# A minibinder against Micromonospora FlgA

The site on the flagellar biosynthesis protein FlgA from Micromonospora posed a problem of mixed chemistry. Much of its surface was built from alanine, valine and leucine, which offer little to hydrogen-bond with apart from backbone, yet charged side chains lay among them. A binder had to cover the nonpolar patches without stranding those charges away from water.

Target sequence, possibly a single domain of the protein: MTGPAADAGQEDAPGAERDAVPPLPAGTVGVPVRLAEPAALAVLRPGLRVDLLVAPAGGRPGETSLLAGRALVLDVVGAGATDGSGAVYLALRPDQAQRVVGQPDGSRFAVVVRE

Starting design, a 67-residue minibinder: MKTIRLYDENGKLREFELDETMYQFFELVKKLYKDQEMTVKEEEFNGRTAIIIKLSDGSLVVFNKPQ

Computed backbone of the complex, before any changes:
């Protein structure tokens, strides 16, 4: 048994694993977010920082707002899907996560990719 | 339906129509990043054309191109 060698987590074997999910930052939780424009998923990858914007369903123009600044992208799921089923996973503070989940049904989200 | 006008990377003025929600996002982007210059281009993703707006600091946002 190679317990110590298997526990030698100093580095995984090289291969296709280059964009491993970034560590979850302290004080955050991972939240899946579907985007108003699914094509935006094609420009996202783990490790990027994004500003998360929300347009609440039934909201007036002034209610579109910045929900989270420079949120870490943890993962992107279903980026090739054409039916809008894909999502970006963002690391958000619990208060921000509550704002995402608490949006009225039909609310729309967008991201601005920051450096 | 609302119209936006932005220059592309070649300096040509382009005009796009956005639905109300996308227009609200565009207006918010202008407000949040008011010190940034914006350029626009069309990009194809999975056979569909989308609008990419680039900010002068390298940030970008992707909008749906209305048909």
């Amino acid at each position: 048994m190679t317990g110590p060698a298997a526990d030698a987590g100093q580095e995984d074997a090289p291969g296709a694993e280059r964009d491993a999910v970034p560590p979850l930052p302290a004080g955050t939780v991972g939240v899946p977010v579907r985007l108003a424009e699914p094509a935006a998923l094609a420009v996202l990858r783990p490790g990027l920082r994004v500003d998360l914007l929300v347009a609440p369903a039934g909201g007036r123009p002034g209610e579109t707002s910045l929900l989270a600044g420079r949120a870490l992208v943890l993962d992107v799921v279903g980026a090739g899907a054409t039916d809008g089923s894909g999502a970006v996973y963002l690391a958000l503070r619990p208060d921000q996560a509550q704002r995402v989940v608490g949006q009225p049904d039909g609310s729309r989200f967008a991201v601005v990719v920051r450096e | 339906m609302k119209t936006i006008r932005l220059y592309d990377e070649n300096g040509k003025l382009r005009e796009f129509e956005l639905d109300e929600t996308m227009y609200q996002f565009f207006e918010l982007v202008k407000k949040l990043y008011k010190d940034q210059e914006m350029t626009v281009k069309e990009e194809e993703f999975n056979g569909r054309t989308a609008i990419i707006i680039k900010l002068s600091d390298g940030s970008l946002v992707v909008f749906n191109k209305p048909q």

Every structure and every effect on binding described here was predicted by computation, and none was measured.

In the starting model, the binder's helix 1 lay across a target sheet that included L53 and A110. The binder's strand 5 ran alongside target V112 to R114 and also met the target helix carrying A39 and V43. Each mutant was a single change to the binder, compared with the template, meaning the best design up to that point. Only a mutant that outperformed the template replaced it.

## Helix 1 and the loop after strand 3

F25R underperformed the template in silico. Binder F25, in helix 1, had rested against target L53, V54, A55, T64, R108, F109 and A110. Of these, arginine kept only A110. It formed a salt bridge with target E37 but also came close to the like charge of target R108, and binder M22, L32 and F45 each lost a nonpolar contact. The new ion pair apparently could not repay the loss of so much hydrophobic packing.

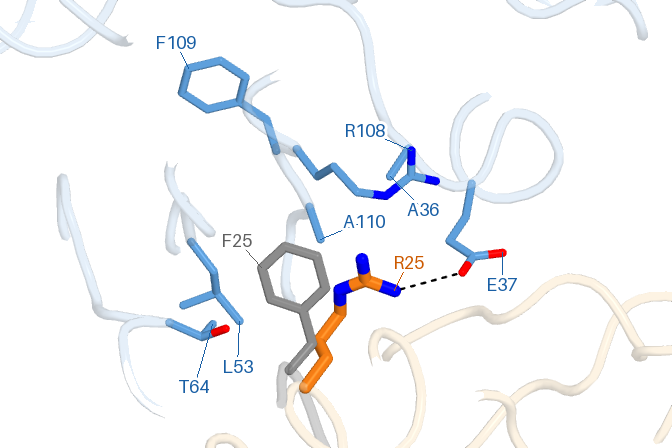
F25R, with the old side chain in gray, the new one in orange, and target residues including E37, L53, R108 and A110 in blue. In every panel, a dashed line is a polar contact in that particular model; a bond that most other predictions lack is treated as absent in the text.

N46S was predicted to be neutral. The binder's loop asparagine had hydrogen-bonded to the backbone of target G80, whereas the shorter serine found no lasting partner. That bond probably contributed little, as is common where water can take the place of a polar side chain.

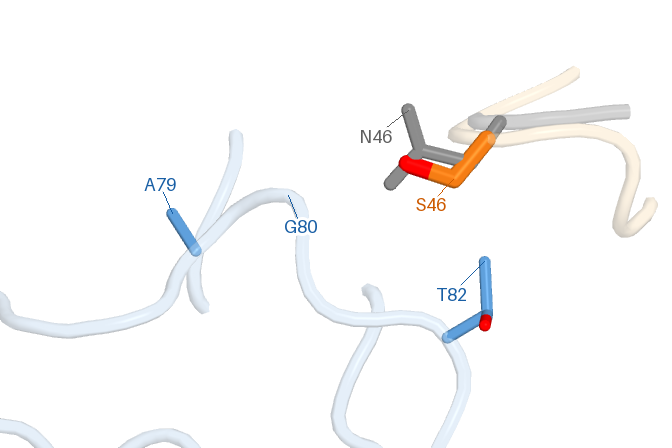
N46S near target A79, G80 and T82.

Q24N, back in helix 1, was a harmless change in the prediction. Asparagine carries the same amide on a shorter stem, and it lay against target P61 and T64 just as glutamine had. The extra length seemed unnecessary.

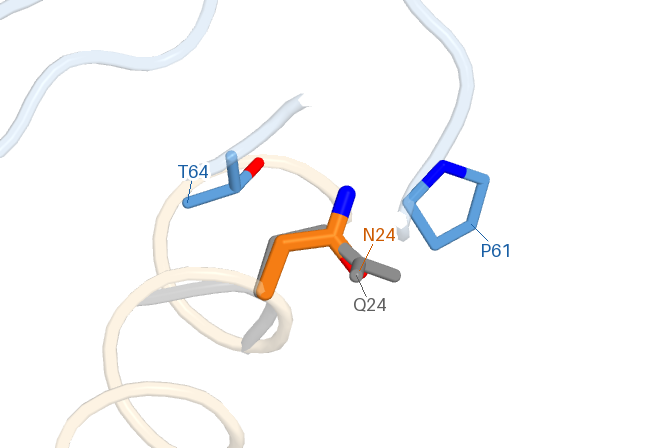
Q24N beside target P61 and T64.

## Along strand 5

S59N gave a poorer predicted binder. Binder S59 had both touched target R114 and hydrogen-bonded to it, and asparagine did neither. The strand's contacts rearranged: the backbone hydrogen bond with target V113 passed from binder L60 to N59, and L60 lost its packing on target V43 and V113. Binder D57 gained a backbone hydrogen bond to target R114, while binder V61 and F63 picked up target A40 and E37, respectively. The larger amide may have fitted badly where the small hydroxyl had sat, displacing the strand.

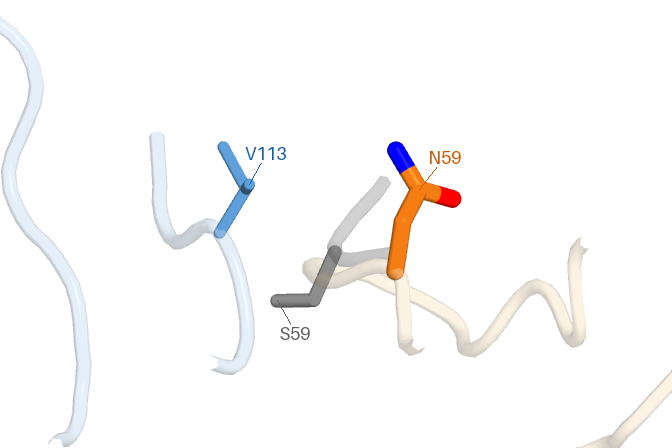
S59N near target V113, with the old binder laid onto the new pose.

At the next position, L60P was predicted to be deleterious. Leucine had touched target V43 and V113 and shared a backbone hydrogen bond with V113. Proline kept both interactions with V113 but not the one with V43, while binder F45 also lost V43 and binder S59 stopped packing against target R114. Proline restricts backbone angles and lacks an amide hydrogen, so strain in the strand was a plausible cause.

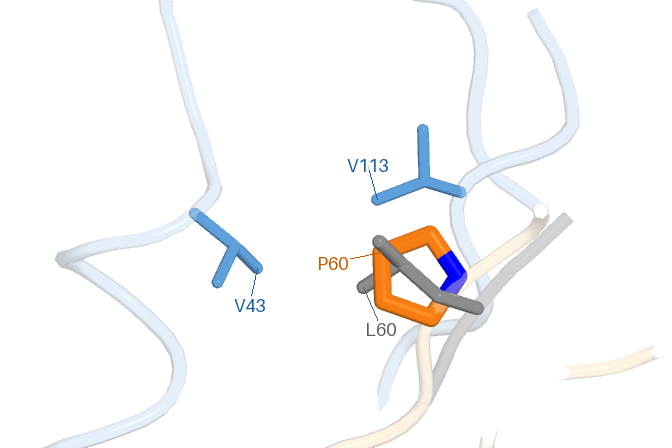
L60P with target V43 and V113.

F63L outperformed the template in silico and replaced it. Both phenylalanine and leucine at this strand 5 position only grazed target E37, and the sole change elsewhere was that binder M22 lost contact with E37. The contacts did not explain the gain. Leucine may have suited the binder's own packing better, but that was conjecture.

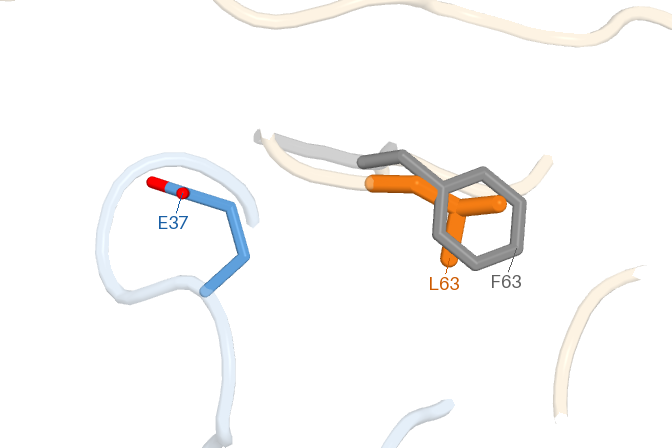
F63L near target E37.

## Nonpolar contacts of the helix and strand

F25L, made on the template that now carried F63L, was inferior by the score. Leucine touched only target A55 and A110, giving up L53, V54, T64, R108 and F109. Binder M22 also lost target A36, binder V62 lost target A39, and a hydrogen bond that the template made from binder Q24 to target T64 disappeared. Being hydrophobic was evidently not enough here, and the short, branched side chain probably lacked the reach to cover the patch.

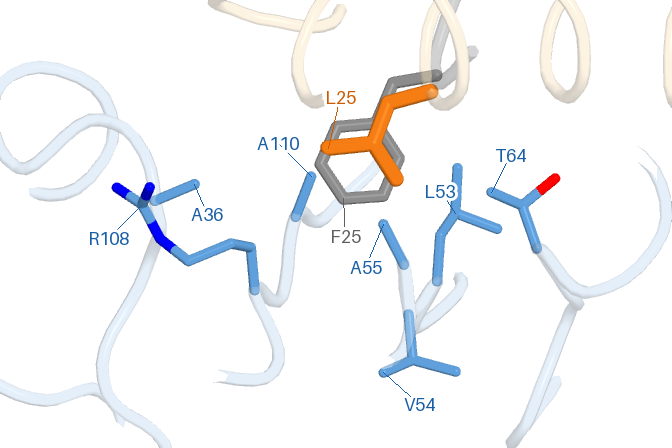
F25L among target residues including L53, V54, A55 and A110.

The prediction for V61I was neutral. Valine and isoleucine are both β-branched and well suited to a strand, and each packed against target V112. The added carbon found no new partner, and the neighboring binder L60 lost its contact with target V43 at no evident cost.

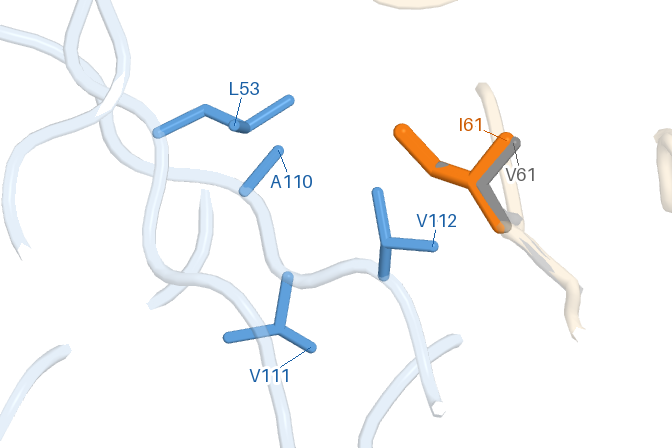
V61I with target L53, A110, V111 and V112.

M22N performed about as well as the template in silico. Methionine in helix 1 had leaned on target A36, while asparagine made no persistent contact with the target. The bond from binder Q24 to target T64 and the contact of binder V62 with target A39 vanished too. These same losses had accompanied F25L, which suggested that its penalty arose mainly at position 25 itself.

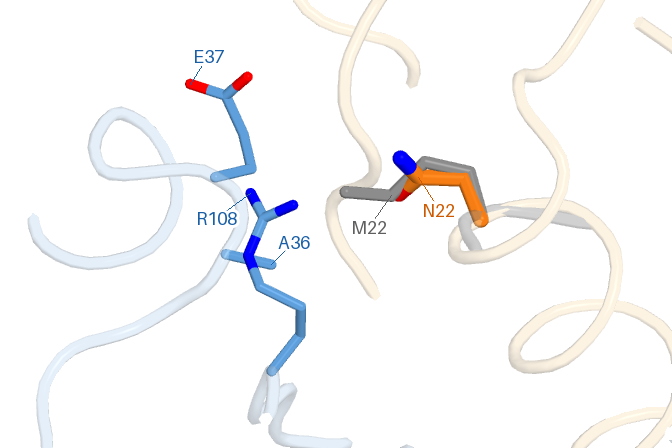
M22N near target A36, E37 and R108.

## Around the target's charged residues

S59A was predicted to be harmful. Alanine still touched target R114, but without a hydroxyl it could not hydrogen-bond to that residue, and no other contact changed. This was a cleaner test than S59N. Since a larger and a smaller replacement had both lost the bond and both underperformed, the serine hydroxyl was probably what mattered.

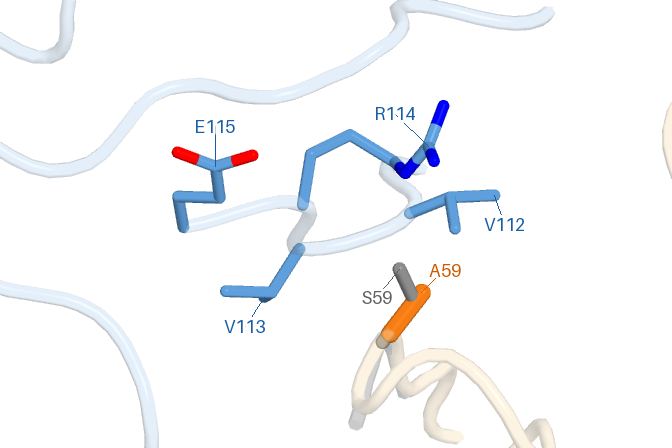
S59A beside target V112, V113, R114 and E115.

L32M was neither superior nor inferior by the score. Leucine in the binder's helix 1 had touched target L66, and the longer methionine reached target D51 and L53 as well. The wider footprint brought no predicted benefit, perhaps because ordering a flexible chain next to a carboxylate offset the extra packing.

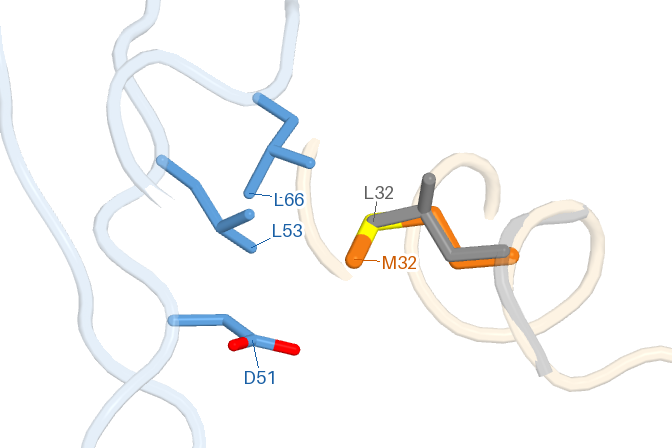
L32M with target D51, L53 and L66.

L60K was predicted to be harmless. Lysine preserved the packing on target V43 and V113 and the backbone hydrogen bond with V113, and only the bond from binder Q24 to target T64 was lost. Its methylene groups could presumably stand in for leucine while the charged tip stayed in water. Unlike proline, it also left the backbone free to adopt ordinary strand geometry.

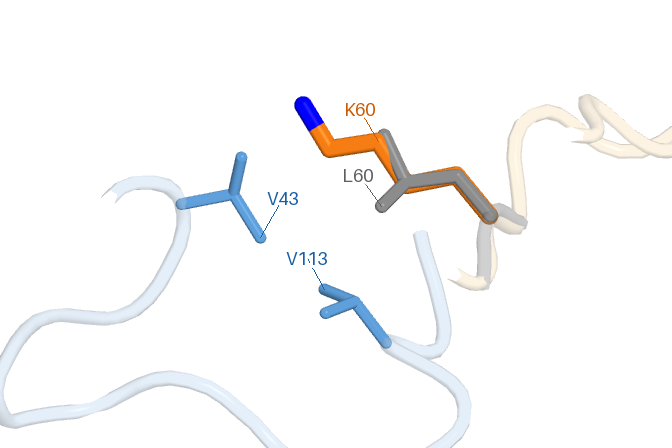
L60K against target V43 and V113.

N64S produced a better predicted binder and became the template, keeping F63L. In the loop after strand 5, asparagine had merely rested against target E37. Serine held that contact and added a hydrogen bond, and binder R48 in strand 4 now packed against E37 too. A short hydroxyl is a good donor to a carboxylate, and the smaller side chain may also have made room for the arginine. The two effects could not be separated.

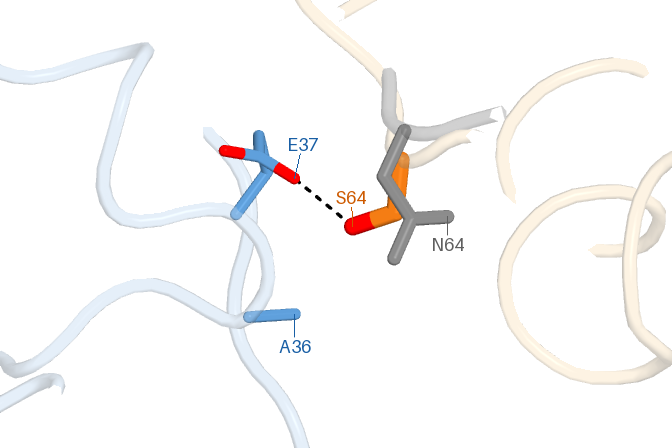
N64S beside target A36 and E37.

## The target's sheet and its edge

L60M, on the template carrying F63L and N64S, was predicted to be neutral. Leucine in this template touched target V113 but not V43. Methionine reached both and kept the backbone hydrogen bond with V113. Regaining V43 thus seemed worth little, supporting the idea that proline had suffered from its effect on the backbone.

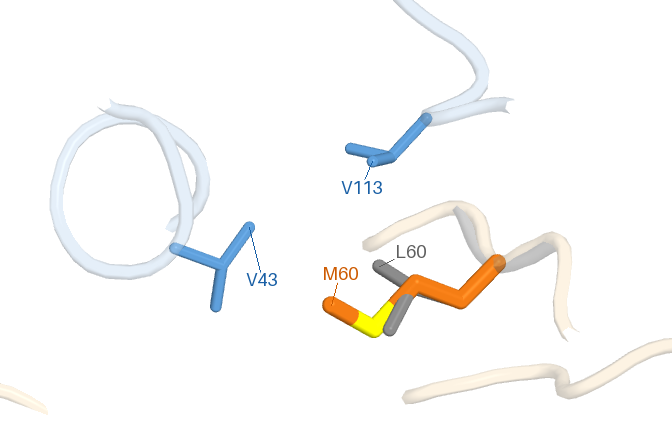
L60M with target V43 and V113.

F25M roughly matched the template in silico. Methionine retained target L53, V54, A55, F109 and A110, although it let go of T64 and R108. Binder M22 again lost target A36, and binder V62 lost target A39. An aromatic ring therefore appeared dispensable. What phenylalanine and methionine shared, and both leucine and arginine lacked, was nonpolar contact extending to target L53, V54 and F109.

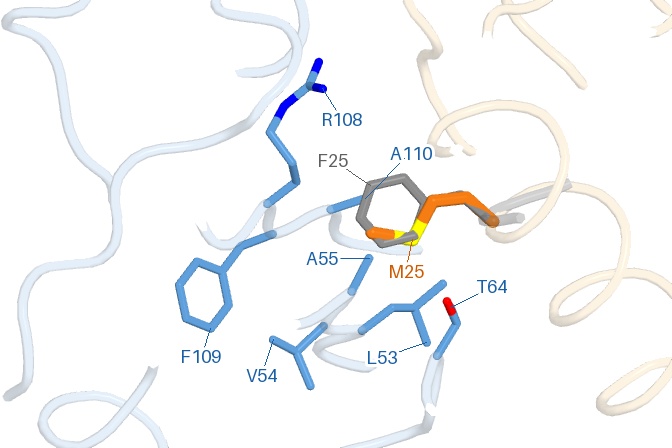
F25M among target L53, V54, A55, T64, R108, F109 and A110.

Y33F was a neutral mutation in the prediction. The tyrosine, in the loop after helix 1, had hydrogen-bonded to target D51 and laid its ring against target V112 and R114. Phenylalanine kept the ring contacts without the bond, and binder L32 lost target L66. The hydroxyl probably gained about as much from D51 as it gave up by leaving water.

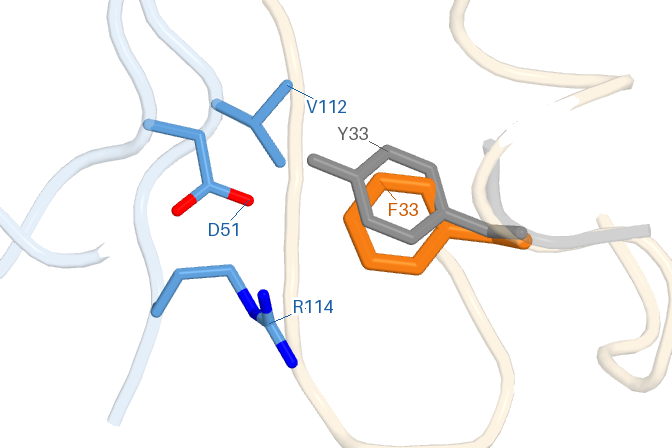
Y33F with target D51, V112 and R114.

## The resulting complex

The best design overall carried F63L and N64S. It was a far better predicted binder than the starting design, and its interface was modelled with confidence. Target E37 was now surrounded by a hydrogen bond from binder S64, a salt bridge from binder R48 and packing from binder A50.

Sequence of this design: MKTIRLYDENGKLREFELDETMYQFFELVKKLYKDQEMTVKEEEFNGRTAIIIKLSDGSLVVLSKPQ

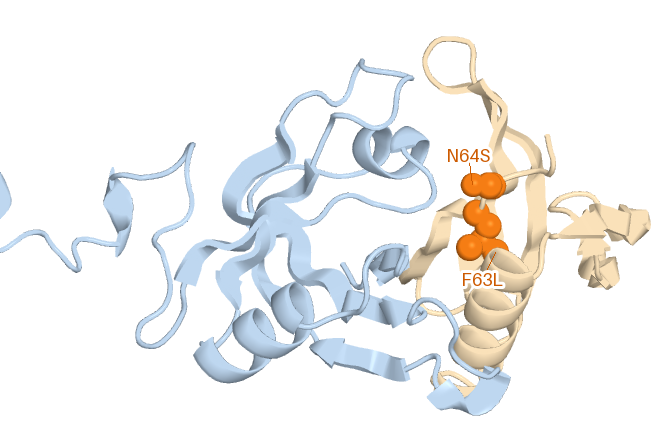
The whole final complex, with the target in pale blue, the binder in pale orange, and side chains that differ from the start as orange spheres.

## What the site wanted from a binder

The predictions favored a long or broad nonpolar side chain at binder position 25, either phenylalanine or methionine, spanning the target's patch of L53, V54, A55, F109 and A110. They also favored small hydroxyls facing two of the target's charges, with binder S59 bonded to target R114 and binder S64 to target E37. Leucine was preferred over phenylalanine at binder position 63, for reasons the contacts did not reveal.

Binder position 60 paired with target V113 through its backbone and accepted leucine, methionine or lysine. Binder positions 22, 24, 32, 33, 46 and 61 each tolerated the one substitution tried, and the hydrogen bonds to target G80 and D51 appeared optional. Binder T21, L28, F45, R48, A50, D57 and V62 also met the target, but they were never mutated and their importance remained untested.

The changes to avoid, according to the predictions, were a charged or shorter branched residue at binder position 25, loss of the hydroxyl at position 59, and proline in the paired strand at position 60.